The starting design was an 89-residue minibinder that laid its first and third helices and an acidic tail against a bacterial methylated-DNA-[protein]-cysteine S-methyltransferase DNA binding domain-containing protein. All structures and binding outcomes described here were predicted by computer, and none came from an experiment.

Target sequence: MDFSNGESGKGIFETILDVVRSIPCGHVATYGQIAEKVGTPNARLVGYALSGVNSRYDDVPWHRVINRLGKISVRPSGGMYLQKELLISEGIRFDSEGRVDLEKYGWCVSL

Starting binder sequence: SEKEYEFYRDYFKNALEMAEKLIEYIKNEEAKEEFEKKAKEMEELGKSLGEEEIKEHENLMLRLIYFMLKVGDRIEAENTELEEEFDFD

Modelled complex:
């Protein structure tokens, strides 16, 4: 892990990871919010970028990124159960349709 | 560093597995075979990167991400519905 001087992290891949690291515990962001913040119109690019992250090696809180319907998505590492468990452990609740209330738990877009 | 190299190696493996799962949704066999061939080429590229070329690692991750986007575009063009679990919108 480099010591990160924000001025040198210029590739979009590293920028996505850095923005995701900024999501506070107990909050979520959508793929579209991350995409907007990094300057791409493509939310799927963010989703695919996060799909390879392994929690063992890096403190990238991939579990805090969900879709615009408030639903969790597939991860290669066995995915949906782990993401839900992590969000619940942070105090986030899912409704009866399996959605997170983005108004209540959403990360501020102006950040 | 060796920790950064381990991160990229494991990341690449996970992302490539995702790409291979997506390719399974392609209906046209010739297109599927072409994407499978490109995935194999990506796999070989991942084996050749040294741990000291961090910028090369990021570029390779981006190539794999954009490759997945192309697979998704093909699936959409075939009107195949992906399972809800692949919904990153």

Residues belong to the binder unless marked as the target's. On helix 1, Tyr11 lay among target Phe13, Ala49, Gly52 and Val53. On helix 3, Ile65, Met68 and Leu69 gathered around target Tyr48, while Asp73 paired with target Arg44. In the tail, Glu84 formed a salt bridge with target Lys71, and Phe88 rested against target Tyr31, Gly47, Tyr48 and Ser73.

## Variant 1: positions 8 and 68

Tyr8→Leu replaced a residue that grazed target Phe13 and Glu14, and Met68→Trp enlarged one resting on target Tyr48. The variant ranked far lower than the starting design, which remained the current lead. Leu8 found no lasting partner, and Trp68 stayed on target Tyr48 while Met18 lost that contact. The indole may have crowded the site, though neither substitution was tested alone.

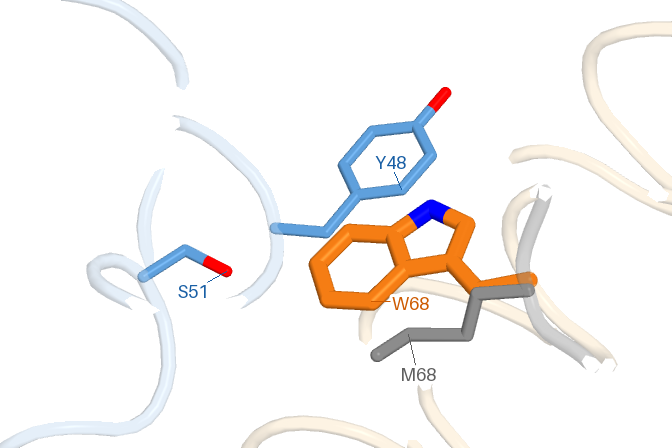
Met68→Trp beside target Tyr48 and Ser51, with the old side chain in gray, the new one in orange and target residues in blue. The close-ups each come from a single predicted structure, whose polar contacts are dashed; the text follows the consensus of the predictions, so the two can differ.

## Variant 2: positions 7, 8 and 10

Helix 1 received Phe7→Val, Tyr8→Phe and Asp10→Glu. Phe7 had touched target Phe13 and Tyr57, Tyr8 had been marginal, and Asp10 had made a salt bridge to target Arg56 and a hydrogen bond to target Tyr57. The combination came out ahead in the prediction and became the current lead. Val7 contacted target Met1, Arg56 and Tyr57, Phe8 reached target Met1, and Glu10 met target Asn54. Tyr11 gained target Tyr57, so a smaller residue at position 7 may have let the helix settle differently, but the credit belonged to the set.

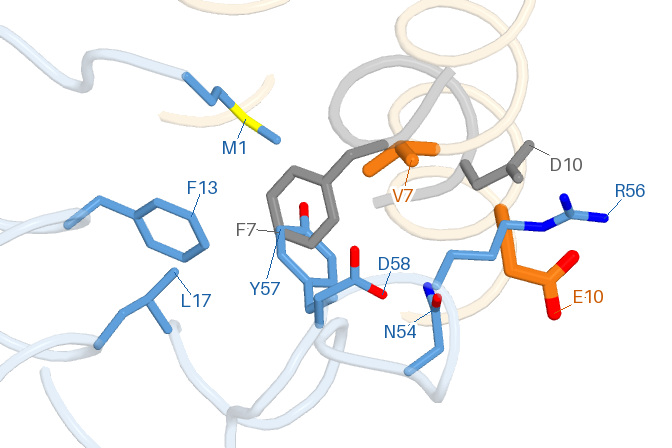
Phe7→Val and Asp10→Glu near target Met1, Phe13, Asn54, Arg56 and Tyr57.

## Variant 3: positions 61, 68 and 89

Met61→Gly removed a side chain touching target Met1, Phe3 and Phe13. It came with Met68→Tyr, on target Tyr48, and Asp89→Trp, at a backbone hydrogen bond to target Arg68. The result was far inferior to the current lead by the score. No reliable pose emerged, so contacts could not explain it, although glycine generally destabilizes helices.

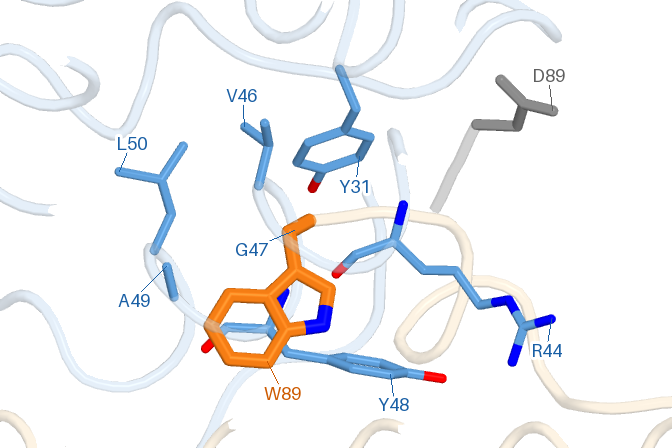
Asp89→Trp laid onto the earlier design's pose, near target Tyr31, Arg44 and Tyr48.

## Variant 4: positions 3 and 11

Lys3→Tyr changed a residue with no stable partner, while Tyr11→Met replaced a ring that touched target Phe13, Gly52, Val53 and Tyr57 and hydrogen-bonded to the backbone of target Ala49. The pair was predicted to weaken binding. Tyr3 stayed unengaged, and Met11 lost both the hydrogen bond and target Tyr57. Methionine probably could not replace the phenol's combination of packing and polar anchoring.

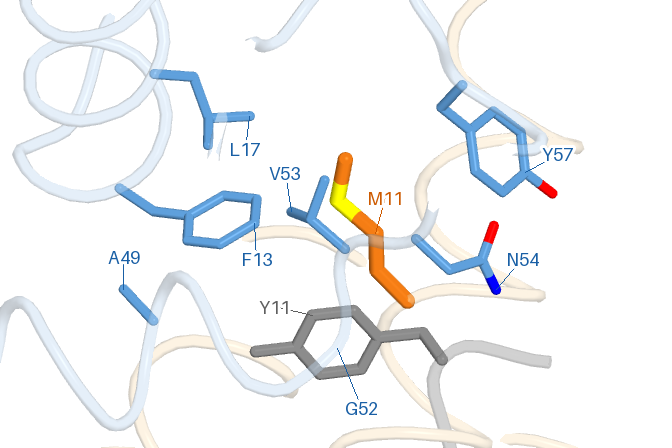
Tyr11→Met among target Phe13, Ala49, Gly52, Val53 and Tyr57.

## Variant 5: positions 11, 17 and 62

Tyr11→His altered the same ring, alongside Glu17→Gln and Leu62→Phe. Glu17 had touched target Pro76 and hydrogen-bonded to target Ser77, and Leu62 had contacted target Phe3. This variant fell far behind in the prediction. His11 kept the bond to target Ala49 but lost target Phe13, Gln17 kept only target Pro76, and Phe62 stayed on target Phe3. A hydrogen bond at position 11 may not have sufficed without tyrosine's larger, less polar ring.

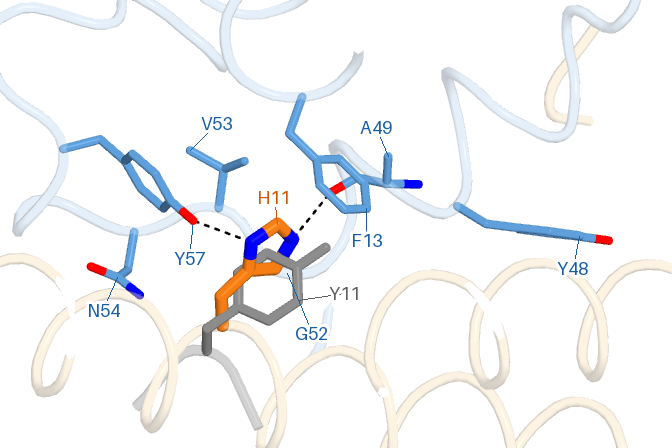
Tyr11→His with target Phe13, Ala49, Gly52, Val53 and Tyr57.

## Variant 6: positions 17 and 18

Glu17→Met changed the partner of target Pro76 and Ser77, and Met18→Gln that of target Ser51 and Val74. Together they ranked lower than the current lead. Met17 made no persistent contact, Gln18 retained only target Ser51, and Asn14 lost its hydrogen bond to target Gly52. A polar amide was plausibly a poorer match for the target's valine.

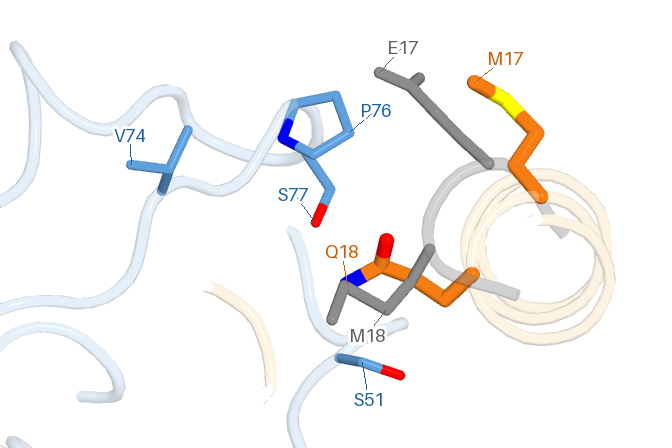
Met18→Gln and Glu17→Met beside target Ser51, Val74, Pro76 and Ser77.

## Variant 7: positions 65, 69 and 85

Ile65→Trp enlarged a residue on target Phe3 and Ala49, and Leu69→Phe one on target Arg44, Leu45 and Tyr48. Glu85→Leu changed a residue that touched target Met80 and paired backbones with target Val74. The set was expected to hurt binding. Both aromatics spread further, Trp65 reaching target Ile12 and Phe13 and Phe69 reaching target Asn42, but Leu85 lost its backbone bond and Asn14 its bond to target Gly52. The added packing apparently did not repay those losses.

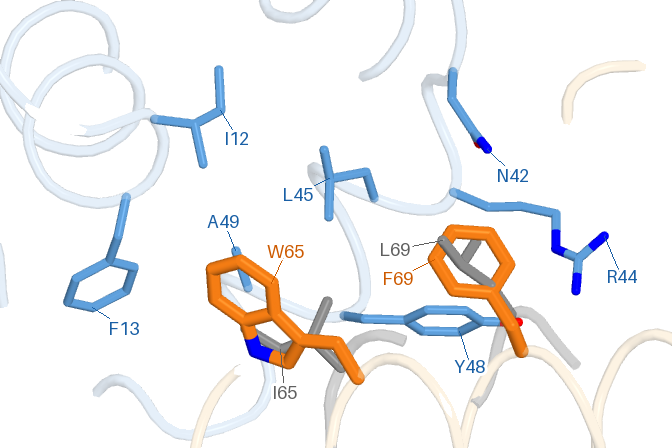
Ile65→Trp and Leu69→Phe against target Ile12, Phe13, Asn42, Arg44, Leu45 and Tyr48.

## Variant 8: positions 17 and 58

Glu17→Met, beside target Pro76 and Ser77, returned with Glu58→Gln, at a hydrogen bond to the backbone of target Asp2. The ranking was essentially unchanged, and the current lead stayed. Met17 touched target Pro76, while Gln58 disengaged. The hydrogen bonds of both glutamates therefore seemed dispensable, which pointed to Met18→Gln as the likelier liability in variant 6.

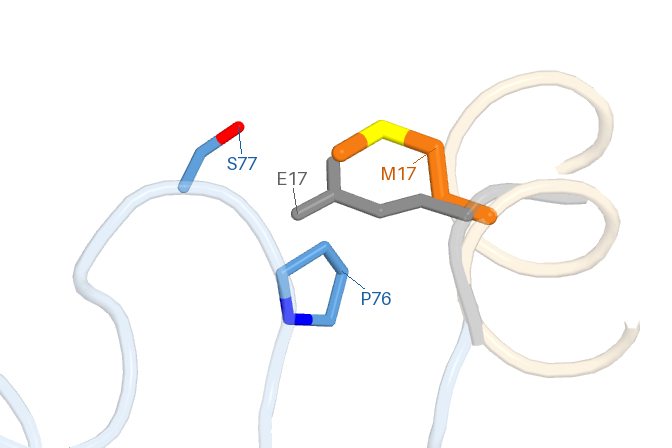
Glu17→Met next to target Pro76 and Ser77.

## Variant 9: positions 10 and 84

Glu10→Arg reversed a charge beside target Asn54. Glu84→Gly removed a residue that formed salt bridges with target Lys71 and Arg99, touched target Leu69 and bonded through its backbone to target Asn67. The variant ranked far lower. Arg10 only brushed target Gly52 and Tyr57, and Gly84 hardly reached target Val74. Lost charge pairing and a more flexible tail were likely causes, though the arginine may also have contributed.

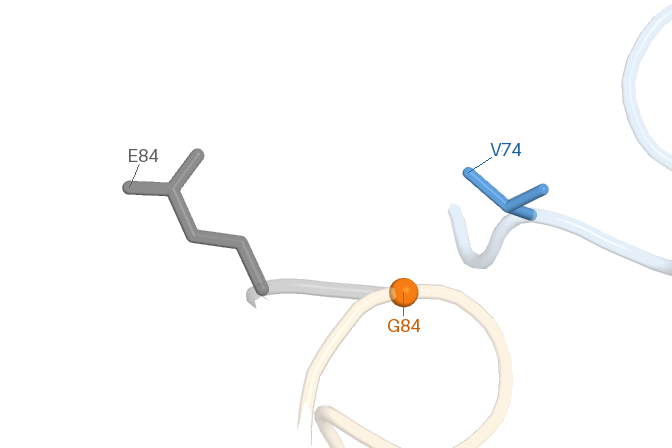
Glu84→Gly near target Val74, with the old binder laid onto the new pose.

## Variant 10: positions 69, 76 and 84

Leu69→Ile changed the branching against target Arg44, Leu45 and Tyr48, Glu76→Asp shortened an acid paired with target Arg44, and Glu84→Met neutralized the partner of target Lys71 and Arg99. Binding was predicted to weaken sharply. Asp76 kept its salt bridge, but Ile69 lost target Arg44 and Met84 merely skimmed target Lys71 and Ser73. As in variant 9, the missing carboxylate at position 84 was a reasonable suspect.

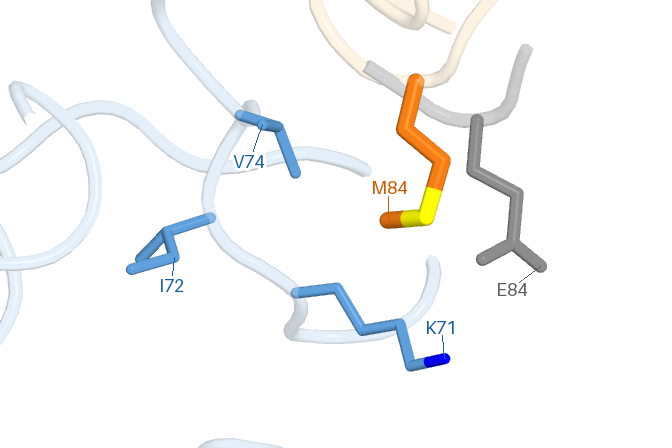
Glu84→Met near target Lys71, Ile72 and Val74, with the old binder superimposed on the new pose.

## Variant 11: positions 58 and 88

Glu58→Tyr replaced the contact with target Asp2, and Phe88→Ile removed a ring nestled among target Tyr31, Arg44, Gly47, Tyr48, Ser73 and Val74. The pair came out far behind in the prediction. The binder could not be placed with confidence, leaving no contacts to read. Since position 58 had tolerated glutamine, loss of the ring seemed the likelier cause.

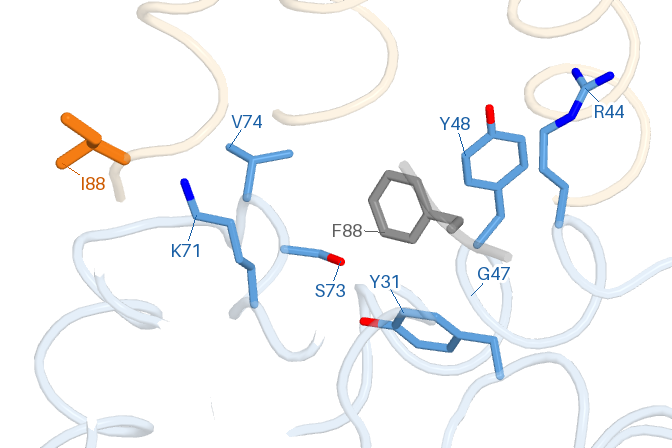
Phe88→Ile laid onto the earlier design's pose, among target Tyr31, Arg44, Gly47, Tyr48 and Ser73.

## Variant 12: positions 6, 10 and 62

Glu6→Ile removed a salt bridge with target Arg56, Glu10→Val altered the contact with target Asn54, and Leu62→Lys put a charge where leucine had met target Phe3. By the score, this variant was greatly inferior. Val10 still touched target Asn54, but Ile6 and Lys62 had no regular partners, and Val7 lost target Arg56. Removing acids near that arginine and giving up a hydrophobic contact could both have mattered.

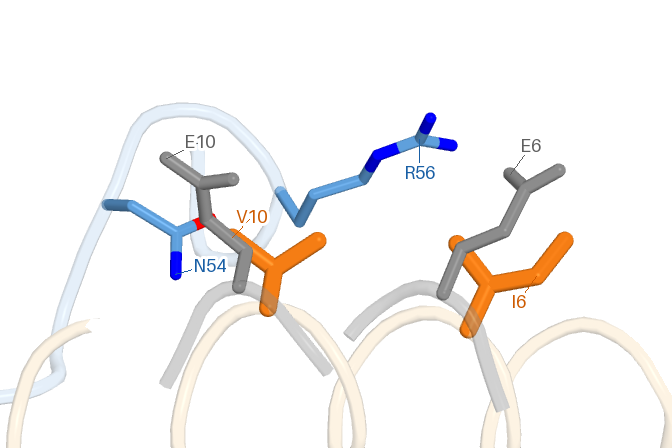
Glu10→Val and Glu6→Ile beside target Asn54 and Arg56.

## Variant 13: positions 17 and 61

Glu17→Ser shortened the residue at target Pro76 and Ser77, while Met61→Leu changed the one on target Met1, Phe3 and Phe13. The variant ranked lower. Ser17 scarcely met target Pro76, and Leu61 left its former partners for a glancing contact with target Tyr57. Branched leucine may have lacked methionine's flexible reach.

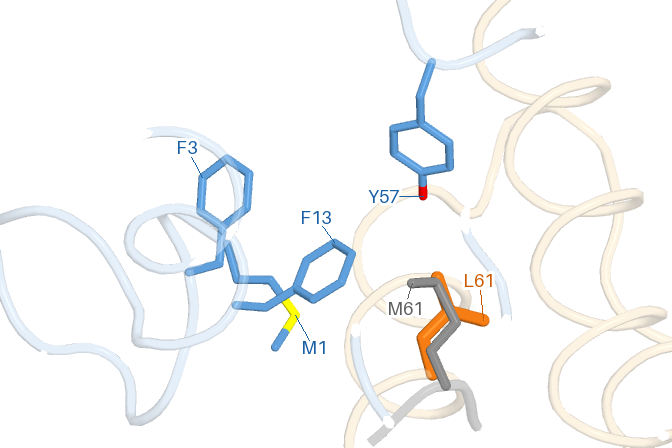
Met61→Leu with target Met1, Phe3, Phe13 and Tyr57.

## Variant 14: positions 17 and 21

Glu17→Ser, again at target Pro76 and Ser77, was combined with Lys21→Ile, where lysine had leaned on target Val74. The pair was predicted to strengthen binding and was carried forward as the current lead. Ser17, Ile21 and Met18 all contacted target Pro76, although Asn14 no longer did. A compact, less charged surface probably suited the proline ring. Neither substitution was isolated, but the result suggested that Met61→Leu had been the burden in variant 13.

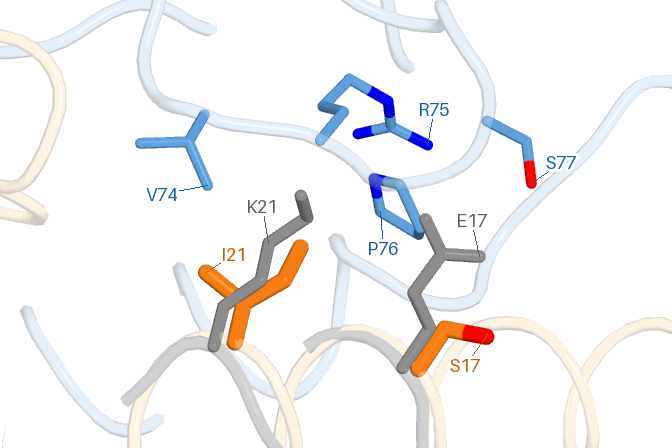
Glu17→Ser and Lys21→Ile along target Val74, Arg75, Pro76 and Ser77.

## Variant 15: positions 17, 69 and 88

Ser17→Phe, on target Pro76, accompanied Leu69→Thr, on target Arg44, Leu45 and Tyr48, and Phe88→Trp, among target Tyr31, Arg44, Gly47, Tyr48 and Ser73. The prediction put this variant behind the current lead. Phe17 touched target Pro76 while Ile21 lost it, Thr69 kept only target Tyr48, and Trp88 traded target Arg44 for target Val74. Thinner packing at position 69 was one plausible explanation.

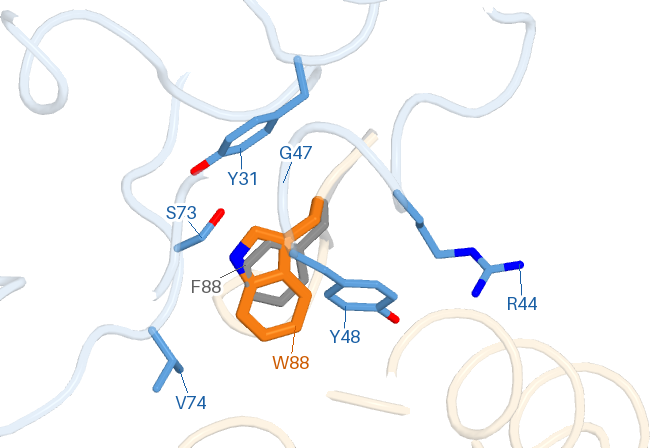
Phe88→Trp among target Tyr31, Arg44, Gly47, Tyr48, Ser73 and Val74.

## Variant 16: positions 15 and 87

Ala15→Ser changed a residue just within reach of target Gly52. Asp87→Glu lengthened one that formed a salt bridge with target Arg68 and backbone hydrogen bonds to target Asn67 and Ser73. These substitutions were expected to hurt binding badly. The pose shifted, Glu87 held no consistent contact, and Ser15 grazed target Ile12. The tail may have needed aspartate's shorter reach, though the serine could also have moved the helix.

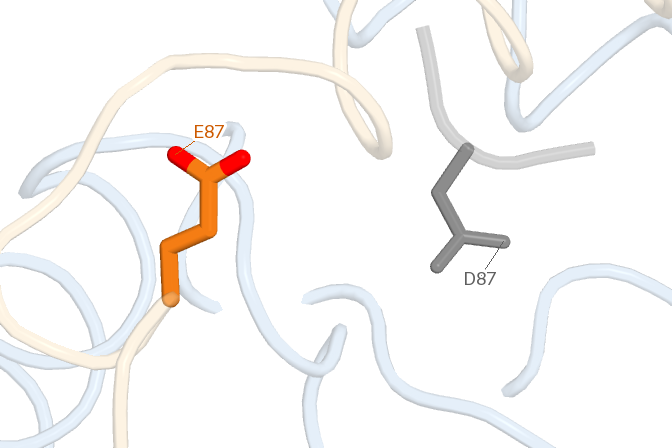
Asp87→Glu with the old binder laid onto the new pose and no target residue close enough to draw.

## Variant 17: positions 7 and 85

Val7→Leu enlarged the residue on target Arg56 and Tyr57, and Glu85→Arg reversed a charge paired with target Lys71. The variant ranked about level with the current lead and was not adopted. Leu7 kept both partners, while Arg85 lost the salt bridge but preserved the backbone bond to target Val74 and packing with target Met80. Position 85 seemed to depend more on backbone placement than on charge.

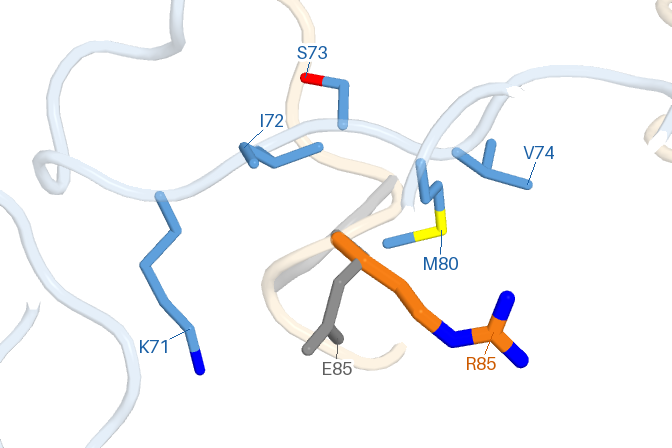
Glu85→Arg beside target Lys71, Ser73, Val74 and Met80.

## Variant 18: positions 18, 69 and 85

Met18→Trp added bulk against target Ser51, Val74 and Pro76, and Leu69→Gln added polarity against target Arg44, Leu45 and Tyr48. Glu85→Leu replaced the partner of target Lys71, Val74 and Met80. The combination ranked far lower. Trp18 gained target Arg75, but Gln69 retained only target Tyr48, Leu85 again lost the backbone bond, and Glu84 lost its bond to target Asn67. A loosened tail and poorer helix packing probably outweighed any gain.

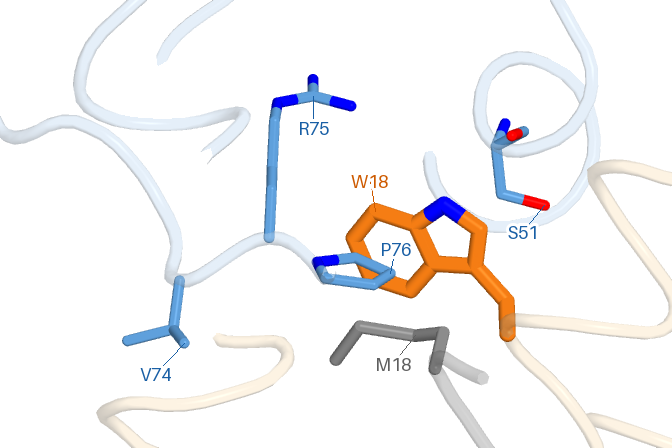
Met18→Trp against target Ser51, Val74, Arg75 and Pro76.

## The final design and what the predictions favored

Variant 14 was the best design overall, carrying Phe7→Val, Tyr8→Phe, Asp10→Glu, Glu17→Ser and Lys21→Ile. It ranked higher than the starting design, and its interface was modelled with confidence.

Final binder sequence: SEKEYEVFREYFKNALSMAEILIEYIKNEEAKEEFEKKAKEMEELGKSLGEEEIKEHENLMLRLIYFMLKVGDRIEAENTELEEEFDFD

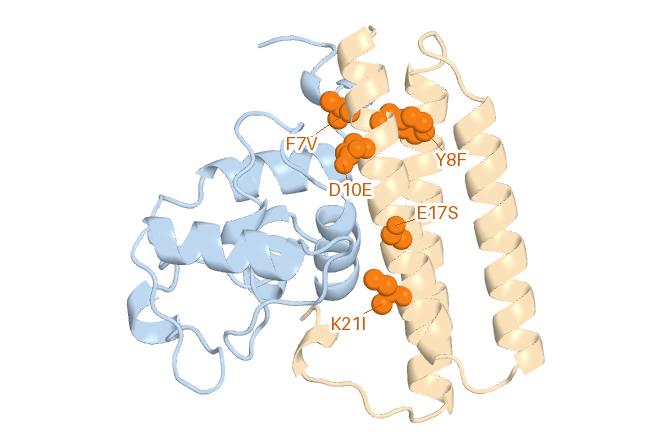
The final complex, with the target in pale blue, the binder in pale orange and side chains that differ from the start as orange spheres.

Because substitutions always came in groups, preferences at single positions remained inferences. On helix 1, the predictions favored an aliphatic residue at position 7, acids at 6 and 10 near target Arg56, and Tyr11 for both packing and a hydrogen bond to target Ala49. Hydrophobic Met18 and Ile21 suited target Pro76, while position 17 appeared more permissive. On helix 3, they favored flexible Met61 on target Phe13 and medium-sized hydrophobic residues at 65, 68 and 69 around target Leu45, Tyr48 and Ala49.

In the tail, they favored Glu84 against target Lys71 and Arg99, Asp87 against target Arg68, Phe88 beside target Tyr31, and a long, charged residue of either sign at 85 that kept the backbone paired with target Val74. The changes to avoid, by these predictions, were replacing Tyr11 or Phe88, neutralizing Glu84, lengthening Asp87, placing leucine at 85, making position 18 or 69 polar, and loading helix 3 with larger aromatics.